Engineer: A glutamate sits on a beta strand of this site, offering a binder both its backbone and its charged side chain. It belongs to a bacterial protein listed as uncultured bacterium extrachromosomal DNA RGI00060, and the binder is a nanobody.

The target sequence: MENNSFNYEIVEHIGTLKQAGNITTELNIISFNGGEPKYDLRKWDKPANRMYKGISLSKEEIKTLKDLLNEIKL

The starting nanobody: EVQLVESGGGLVQAGGSLRLSCAASGRDFDDYIMGWFRQAPGKERTFVARIGGISGNTYYADSVKGRFTISRDNAKNTVYLQMNSLKPEDTAIYYCAARNLFAGGGRYDYWGQGTQVTVSS

The predicted pose of the binder on its target:
């Protein structure tokens, strides 16, 4: 039988991009189910400690994202 | 592999201050959460403070909040613990520890040998 447990650990909270009431958009380093920790850009309902939509990025992907962001005018 | 060496311990009067240092060897110091732990005689090792590798966010045990400050200097591969308003209850061996942000398992794998802090009344 497959185990349906889902676990995660926020290994390091890097920062909050936006807070709108109880919903935050955050950049963290997260380990899912004990796996190798990755950067994670995601919305959260923090009083409920509930993950919303997000994307995990490797160390290499975040480095490339940094370079791309530095090239655009905001 | 990381090697950690603590220094700065000693004897100090209650109410006094002391600054501990932990020199780290090895590469990629920013990839590590650094922590301080302490062990009083006859007691279990307990958490004191930690500082994130990337964010620099700090967390403290309730017993030391407002009195202790953890900091790091990544150019020197060093983490510090500034201890103010010391109490006899702070007497312990203080250990520096490191946890790799990108390794699974979720634990501090590297430890120093410790430095003694003794607070006299």
């Amino acid at each position: 039988m497959e185990n349906n447990s889902f676990n995660y650990e926020i290994v390091e909270h890097i920062g909050t991009l936006k807070q709108a009431g109880n919903i935050t958009t955050e950049l963290n380093i997260i380990s899912f189910n004990g796996g190798e920790p990755k950067y994670d850009l995601r919305k959260w309902d923090k009083p409920a400690n509930r993950m919303y939509k997000g994307i995990s990025l490797s160390k290499e992907e975040i480095k490339t994202l940094k370079d791309l962001l530095n090239e655009i005018k905001l | 592999e990381v090697q950690l060496v603590e220094s700065g311990g000693g004897l100090v009067q209650a109410g006094g201050s002391l600054r501990l240092s932990c020199a780290a060897s090895g590469r990629d110091f920013d990839d590590y959460i650094m922590g301080w732990f302490r062990q009083a005689p006859g007691k279990e090792r307990t958490f004191v403070a930690r500082i994130g590798g990337i964010s620099g966010n700090t967390y403290y045990a309730d017993s030391v909040k407002g009195r202790f400050t953890i900091s790091r200097d990544n150019a020197k591969n060093t983490v510090y613990l500034q201890m103010n308003s010391l109490k006899p209850e702070d007497t312990a061996i203080y250990y520096c520890a490191a946890r790799n942000l990108f390794a699974g398992g979720g634990r501090y794998d590297y430890w120093g040998q410790g430095t003694q802090v003794t607070v006299s009344s």

Analyst: That glutamate is the target's E12, numbering each chain sequentially rather than by an antibody scheme. Every structure and binding effect here is computed, not measured.

At the start, the binder's CDR2 residues G53, I54 and S55 hydrogen-bond to E12 through their backbones, while S55 and N57 bond to the backbone of target H13. In CDR1, D31 forms a salt bridge with target K59, and I33 rests on target V11. In CDR3, R99 pairs with target E9, while L101 and F102 lie against target I29.

Engineer: That design is our first reference. True or false: F102W weakens predicted binding.

Analyst: False, it is predicted to strengthen it. The phenylalanine touches target I29, Y39 and K59; tryptophan keeps these and reaches P37 and K38 too. Its larger ring probably covers this patch better, even though binder D31 loses its salt bridge and I54 trades contact with target Y39 for E12. This candidate becomes the reference.

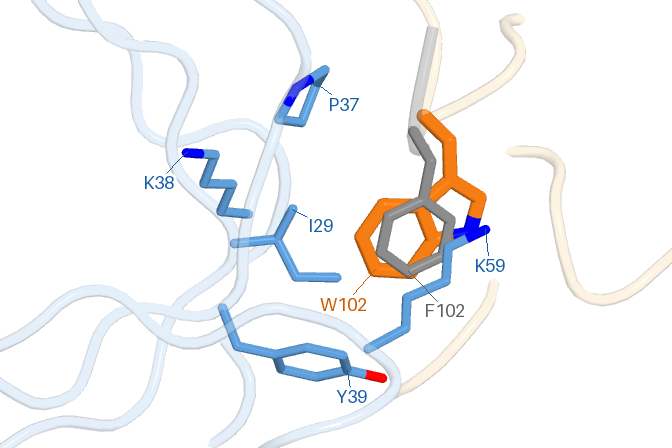
F102W beside target I29, P37, K38, Y39 and K59, with the old side chain gray, the new one orange and the target's residues blue. Here and below, any dashes link polar atoms that lie close in one sampled model; the text counts only contacts that most of the models share.

Engineer: Does L101Y/A103R do anything to binding?

Analyst: Yes, it greatly weakens predicted binding, so the reference stays. Binder L101 sits against target I29, and A103 grazes target P37. With both enlarged, the nanobody cannot be placed reliably. Crowding in CDR3 is plausible, but there are no new contacts to check that against.

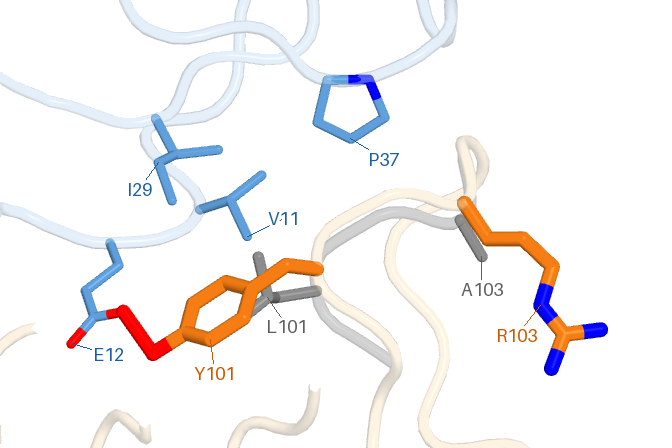
L101Y/A103R with target V11, E12, I29 and P37.

Engineer: Tell me whether I54N/S55Y/W102Y tends to improve or spoil binding.

Analyst: It is predicted to spoil it badly and is dropped. In the reference, binder I54 and S55 hold target E12 and I14, while W102 covers the patch around target Y39. The candidate has no dependable bound arrangement. It disturbs both regions at once, so no single edit takes the blame.

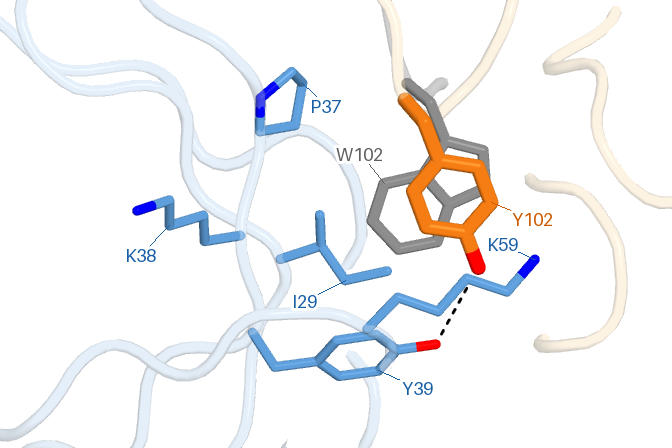
W102Y with target I29, P37, K38, Y39 and K59.

Engineer: Describe the change in predicted affinity from I33W/W102M/A103M.

Analyst: Predicted affinity falls steeply, and the reference stands. The edits add bulk where the binder meets target V11 and P37, and replace its broad ring at 102 with a flexible chain. That may ruin the fit, though the modelled complex is too uncertain to show how.

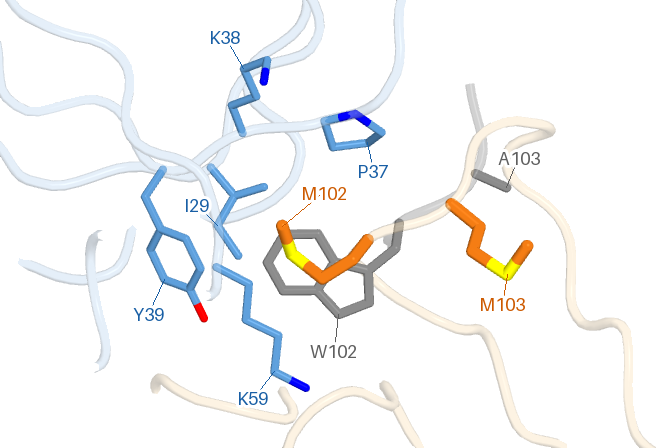
W102M/A103M with target I29, P37, Y39 and K59.

Engineer: True or false: I33L/G52N makes a weaker binder.

Analyst: True, a much weaker one by prediction, so neither edit is kept. Binder I33 touches target V11, and G52 just brushes target E12. No trustworthy placement emerges afterward. Leucine branches differently and asparagine adds a side chain where there is none, so either could upset a close fit.

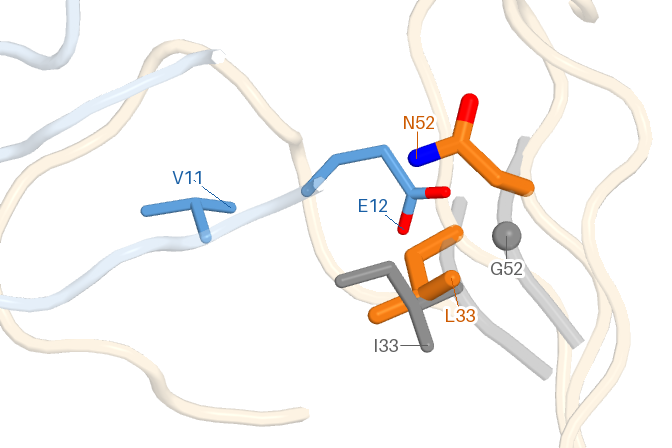
I33L/G52N with target V11 and E12.

Engineer: Does I54V/L101I affect binding at all?

Analyst: Yes, it strengthens computed binding, and both edits enter the reference. Binder V54 keeps the backbone bond to target E12 and the contacts with I14 and I29, but no longer presses against E12. Binder I101 meets target I29 as leucine does. These beta-branched side chains may fit more neatly, but the contacts don't explain the gain.

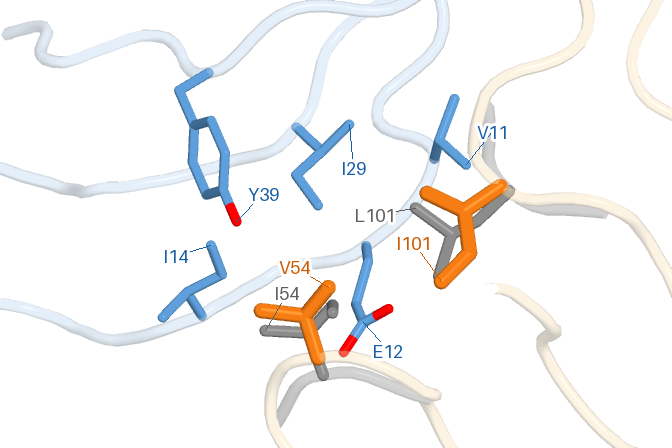
I54V/L101I with target V11, E12, I14, I29 and Y39.

Engineer: Is W102D likely to improve binding or spoil it?

Analyst: It is expected to spoil it severely, so tryptophan stays. The ring spans target I29, P37, Y39 and K59, whereas aspartate leaves the binder with no reliable position. An acid might seem a good partner for K59, but this lone edit suggests that the patch needs broad nonpolar cover more than an opposite charge.

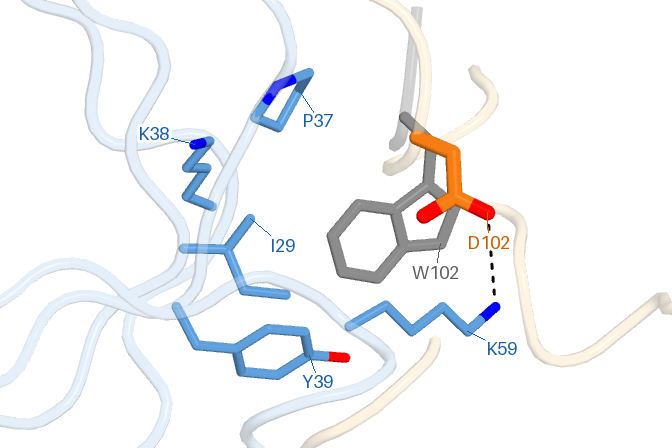
W102D with target I29, P37, Y39 and K59.

Engineer: How does predicted affinity change with D31F/W102Y?

Analyst: It falls sharply, and the candidate is set aside. Binder F31 leans on target K59, which D31 only skims in this reference. Binder Y102 retains target Y39 and K59 and adds a hydrogen bond to Y39, but loses I29 and P37. Uncovering those nonpolar residues may cost more than the bond returns, although removing the binder's acid could also matter.

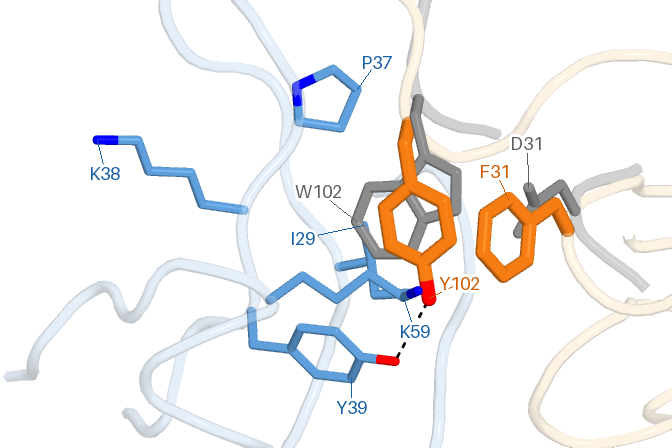
D31F/W102Y with target I29, P37, Y39 and K59.

Engineer: True or false: G52Y/I101V weakens binding.

Analyst: True, predicted binding is far weaker, and the reference holds. Binder V101 still meets target I29, Y52 now lies against target E12, and D31 regains its salt bridge. However, binder G53 loses its backbone bond to E12, and I33 leaves target V11. The tyrosine may be wedging its neighbours off the strand.

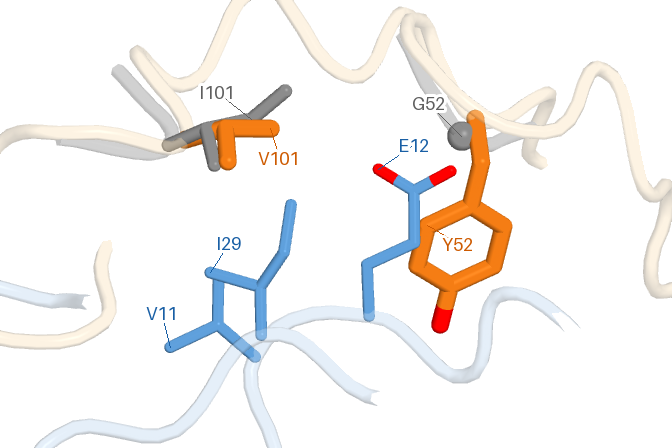
G52Y/I101V with target V11, E12 and I29.

Engineer: Does D30S/N57R/G105R make any difference?

Analyst: Yes, it strengthens predicted binding and becomes the reference. Binder R57 keeps asparagine's bond to the backbone of target H13, adds one to that of I14, and lies along H13. Binder R105 turns a glancing contact with target G34 into close packing and a backbone-to-backbone bond. Position 30 has no lasting contact either way.

Elsewhere, binder D31 recovers its salt bridge and I33 and I101 reach target E12, while S55 loses its bond to target H13. Arginine's reach and hydrogen-bond donors plausibly suit the exposed backbone, but the edits share the credit.

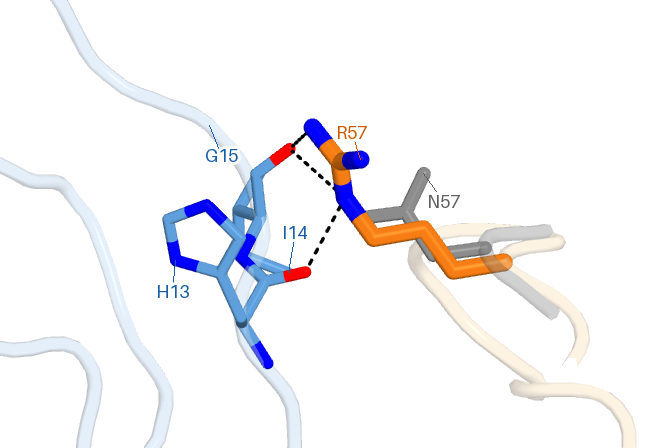
N57R with target H13, I14 and G15.

Engineer: Tell me whether V54Y/S55W/R99N helps or harms binding.

Analyst: It harms predicted binding greatly and is discarded. Binder V54 and S55 fit against target E12 and I14, and R99 pairs with target E9. The candidate yields no credible complex. Large rings may crowd the strand, and asparagine cannot supply the charge for a salt bridge.

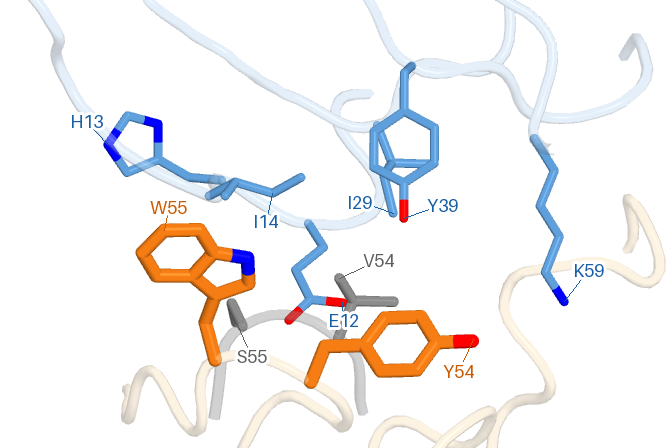
V54Y/S55W with target E12, H13, I14, I29 and Y39.

Engineer: Describe what G104N does to predicted affinity.

Analyst: It holds about steady, so the reference keeps glycine. Binder G104 skims the target loop from G34 to P37. Asparagine settles against G35 and E36 and bonds to the E36 backbone, while binder D31 loses its salt bridge. The changes may cancel, or the new bond may merely replace one with water.

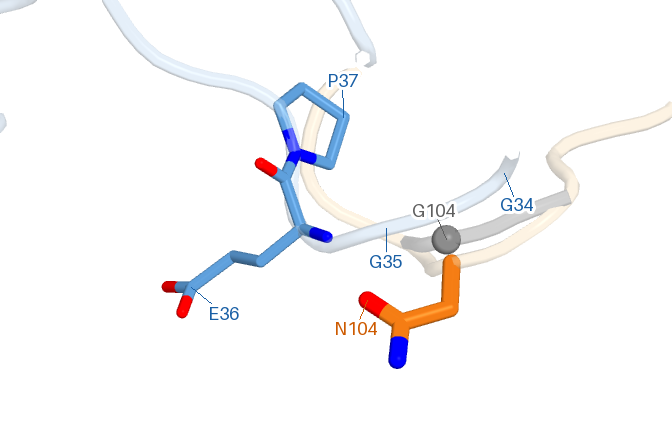
G104N with target G34, G35, E36 and P37.

Engineer: True or false: G52L/R99Y loosens the binder's hold.

Analyst: True, and by a large predicted margin, so both edits are dropped. Binder L52 presses on target E12, which glycine hardly reaches, and V54 also closes on it. Binder Y99 replaces the salt bridge to target E9 with a hydrogen bond, and R105 loses its backbone bond to target G34. Both bulk at 52 and lost charge at 99 are plausible causes.

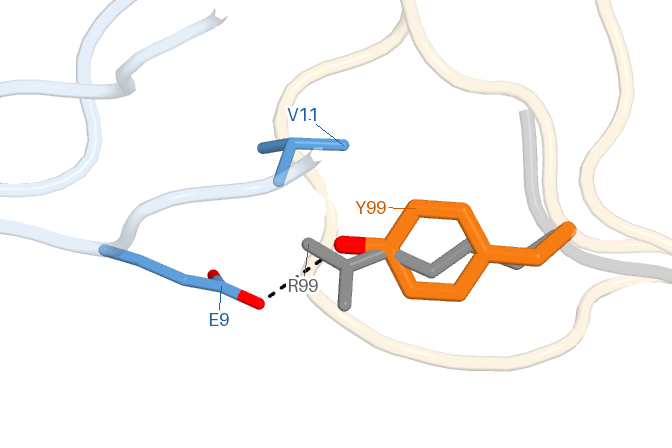
R99Y with target E9 and V11.

Engineer: Does S55D/R57K do anything to binding?

Analyst: Yes, it weakens modelled binding, leaving the reference unchanged. Binder D55 keeps the backbone bond to target E12, but swaps serine's side-chain bond for a negative charge near that acid. Binder K57 scarcely reaches target H13 and loses arginine's bonds to the H13 and I14 backbone. Repulsion and those losses probably outweigh D55's new bond to the H13 backbone and W102's added contact with target K38.

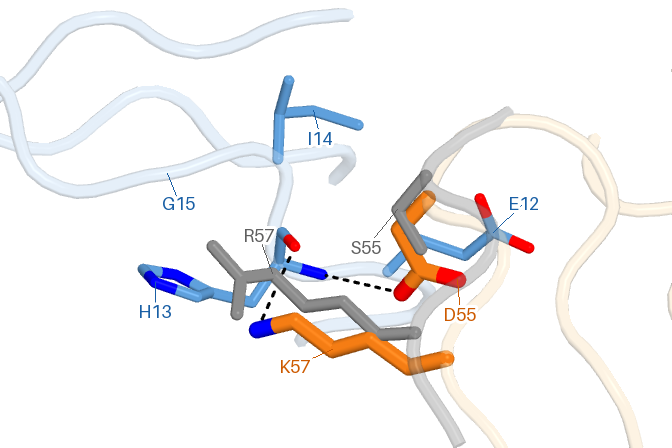
S55D/R57K with target E12, H13, I14 and G15.

Engineer: Does G53D/R105G tend to improve binding or spoil it?

Analyst: It tends to spoil it in the predictions and is not kept. Both positions retain their backbone bonds, to target E12 and G34 respectively, but arginine's packing against G34 goes. Binder S55 and Y59 gain bonds to target H13, and G56 to E12. Meanwhile, binder I33 and I101 leave E12, and D31 loses its salt bridge. New hydrogen bonds apparently fail to compensate, and another acid near E12 may be unwelcome.

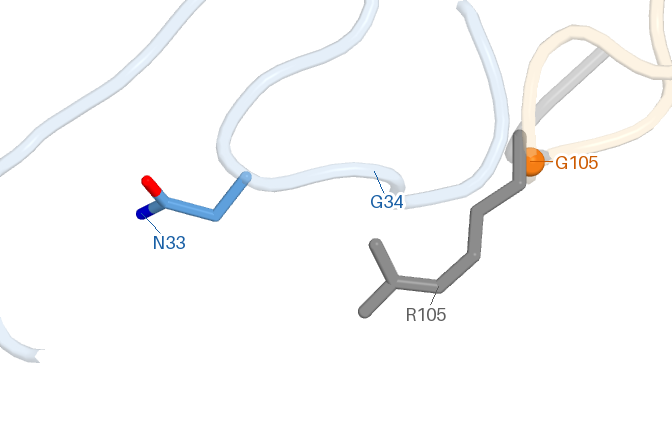
R105G with target N33 and G34.

Engineer: What happens to predicted affinity with D31R/I33Y?

Analyst: It drops a long way, so the reference stays. Binder D31 pairs with target K59, and I33 nestles against target V11 and E12. The candidate's placement is too doubtful to read. Arginine would face a like charge, and tyrosine may be too large for isoleucine's space.

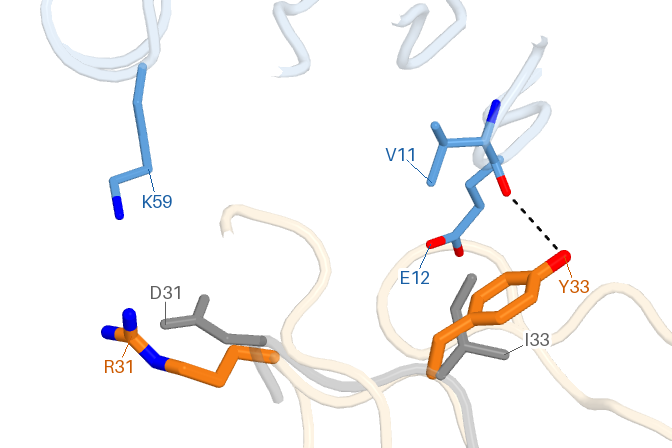
D31R/I33Y with target V11, E12 and K59.

Engineer: True or false: S55H/R105N makes a weaker binder.

Analyst: True, it is computed to be far weaker and is passed over. Binder H55 keeps the backbone bond to target E12 and the contact with I14, but lacks serine's side-chain bond. Binder N105 lets go of target G34. Binder I33 and I101 also slip off E12, although G56 gains a backbone bond to it. Loosening CDR2 and CDR3 together may explain the size of the loss.

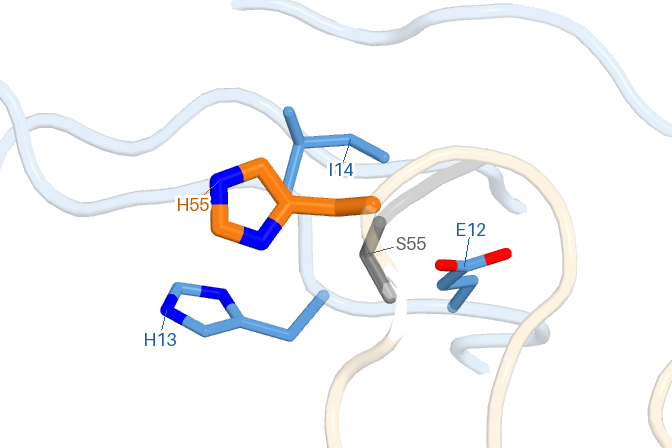
S55H with target E12, H13 and I14.

Engineer: Does V54I/I101L shift binding at all?

Analyst: Yes, restoring these starting residues weakens predicted binding, so V54 and I101 remain. Position 54 keeps the same contacts, but binder I101 touches target V11, E12 and I29, whereas leucine reaches only I29. Binder D31 loses its salt bridge, and I33 leaves target E12 as S55 moves against it. That hints that branching at 101 matters, without isolating it.

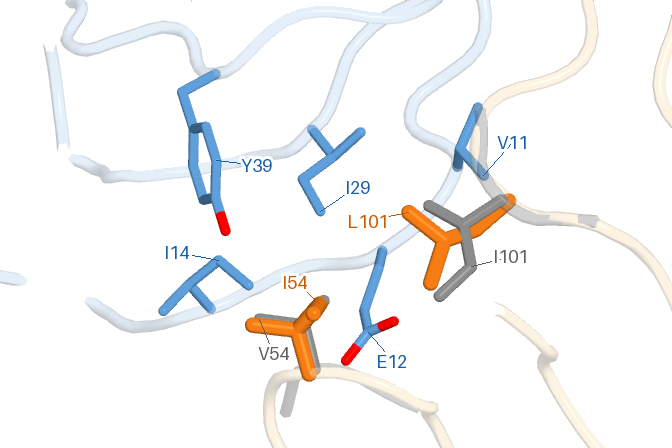
V54I/I101L with target V11, E12, I14, I29 and Y39.

Engineer: Tell me whether V54I/G104D/R105G improves or spoils binding.

Analyst: It is predicted to spoil it, and the reference stands. Binder I54 matches valine's contacts, and D104 gains a bond to the backbone of target E36. But binder G105 only brushes target G34, without arginine's packing or backbone bond, and D31 loses its salt bridge. A looser hold on the loop, or an acid near E36, could be responsible.

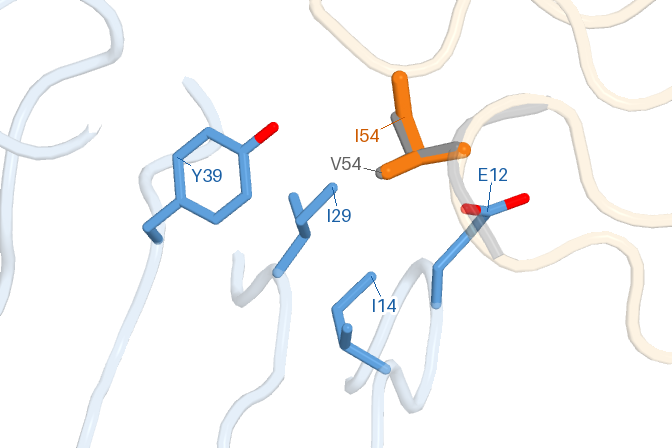
V54I with target E12, I14, I29 and Y39.

Engineer: Which design comes out best overall?

Analyst: The one carrying D30S/I54V/N57R/L101I/F102W/G105R. It is predicted to bind far better than the start, with moderate confidence in its modelled interface.

Its sequence: EVQLVESGGGLVQAGGSLRLSCAASGRDFSDYIMGWFRQAPGKERTFVARIGGVSGRTYYADSVKGRFTISRDNAKNTVYLQMNSLKPEDTAIYYCAARNIWAGRGRYDYWGQGTQVTVSS

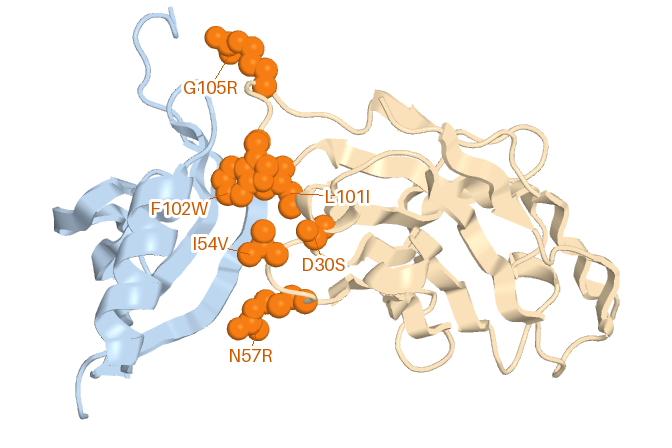
The whole final complex, with the target pale blue, the binder pale orange and side chains that differ from the start as orange spheres.

Engineer: What does this target want from a binder?

Analyst: The predictions most clearly favor tryptophan at binder position 102, covering target I29, P37, Y39 and K59. Single edits place it above both phenylalanine and aspartate. The other preferences come from combined edits and are less certain.

Along the target's strand from V11 to I14, they favor a compact CDR2: glycines at 52 and 53, valine at 54 and serine at 55, with the backbone of 53 to 55 bonding to target E12. Isoleucines at binder 33 and 101 supply the neighbouring nonpolar contact. Around that core, they favor binder R57 on the backbone of target H13 and I14, R105 against target G34, and salt bridges from R99 to target E9 and from D31 to target K59.

They argue against bulk at binder 33, 52, 55 and 103, acids near target E12, and smaller side chains at 102. An extra hydrogen bond alone, as at binder 104, need not raise predicted affinity.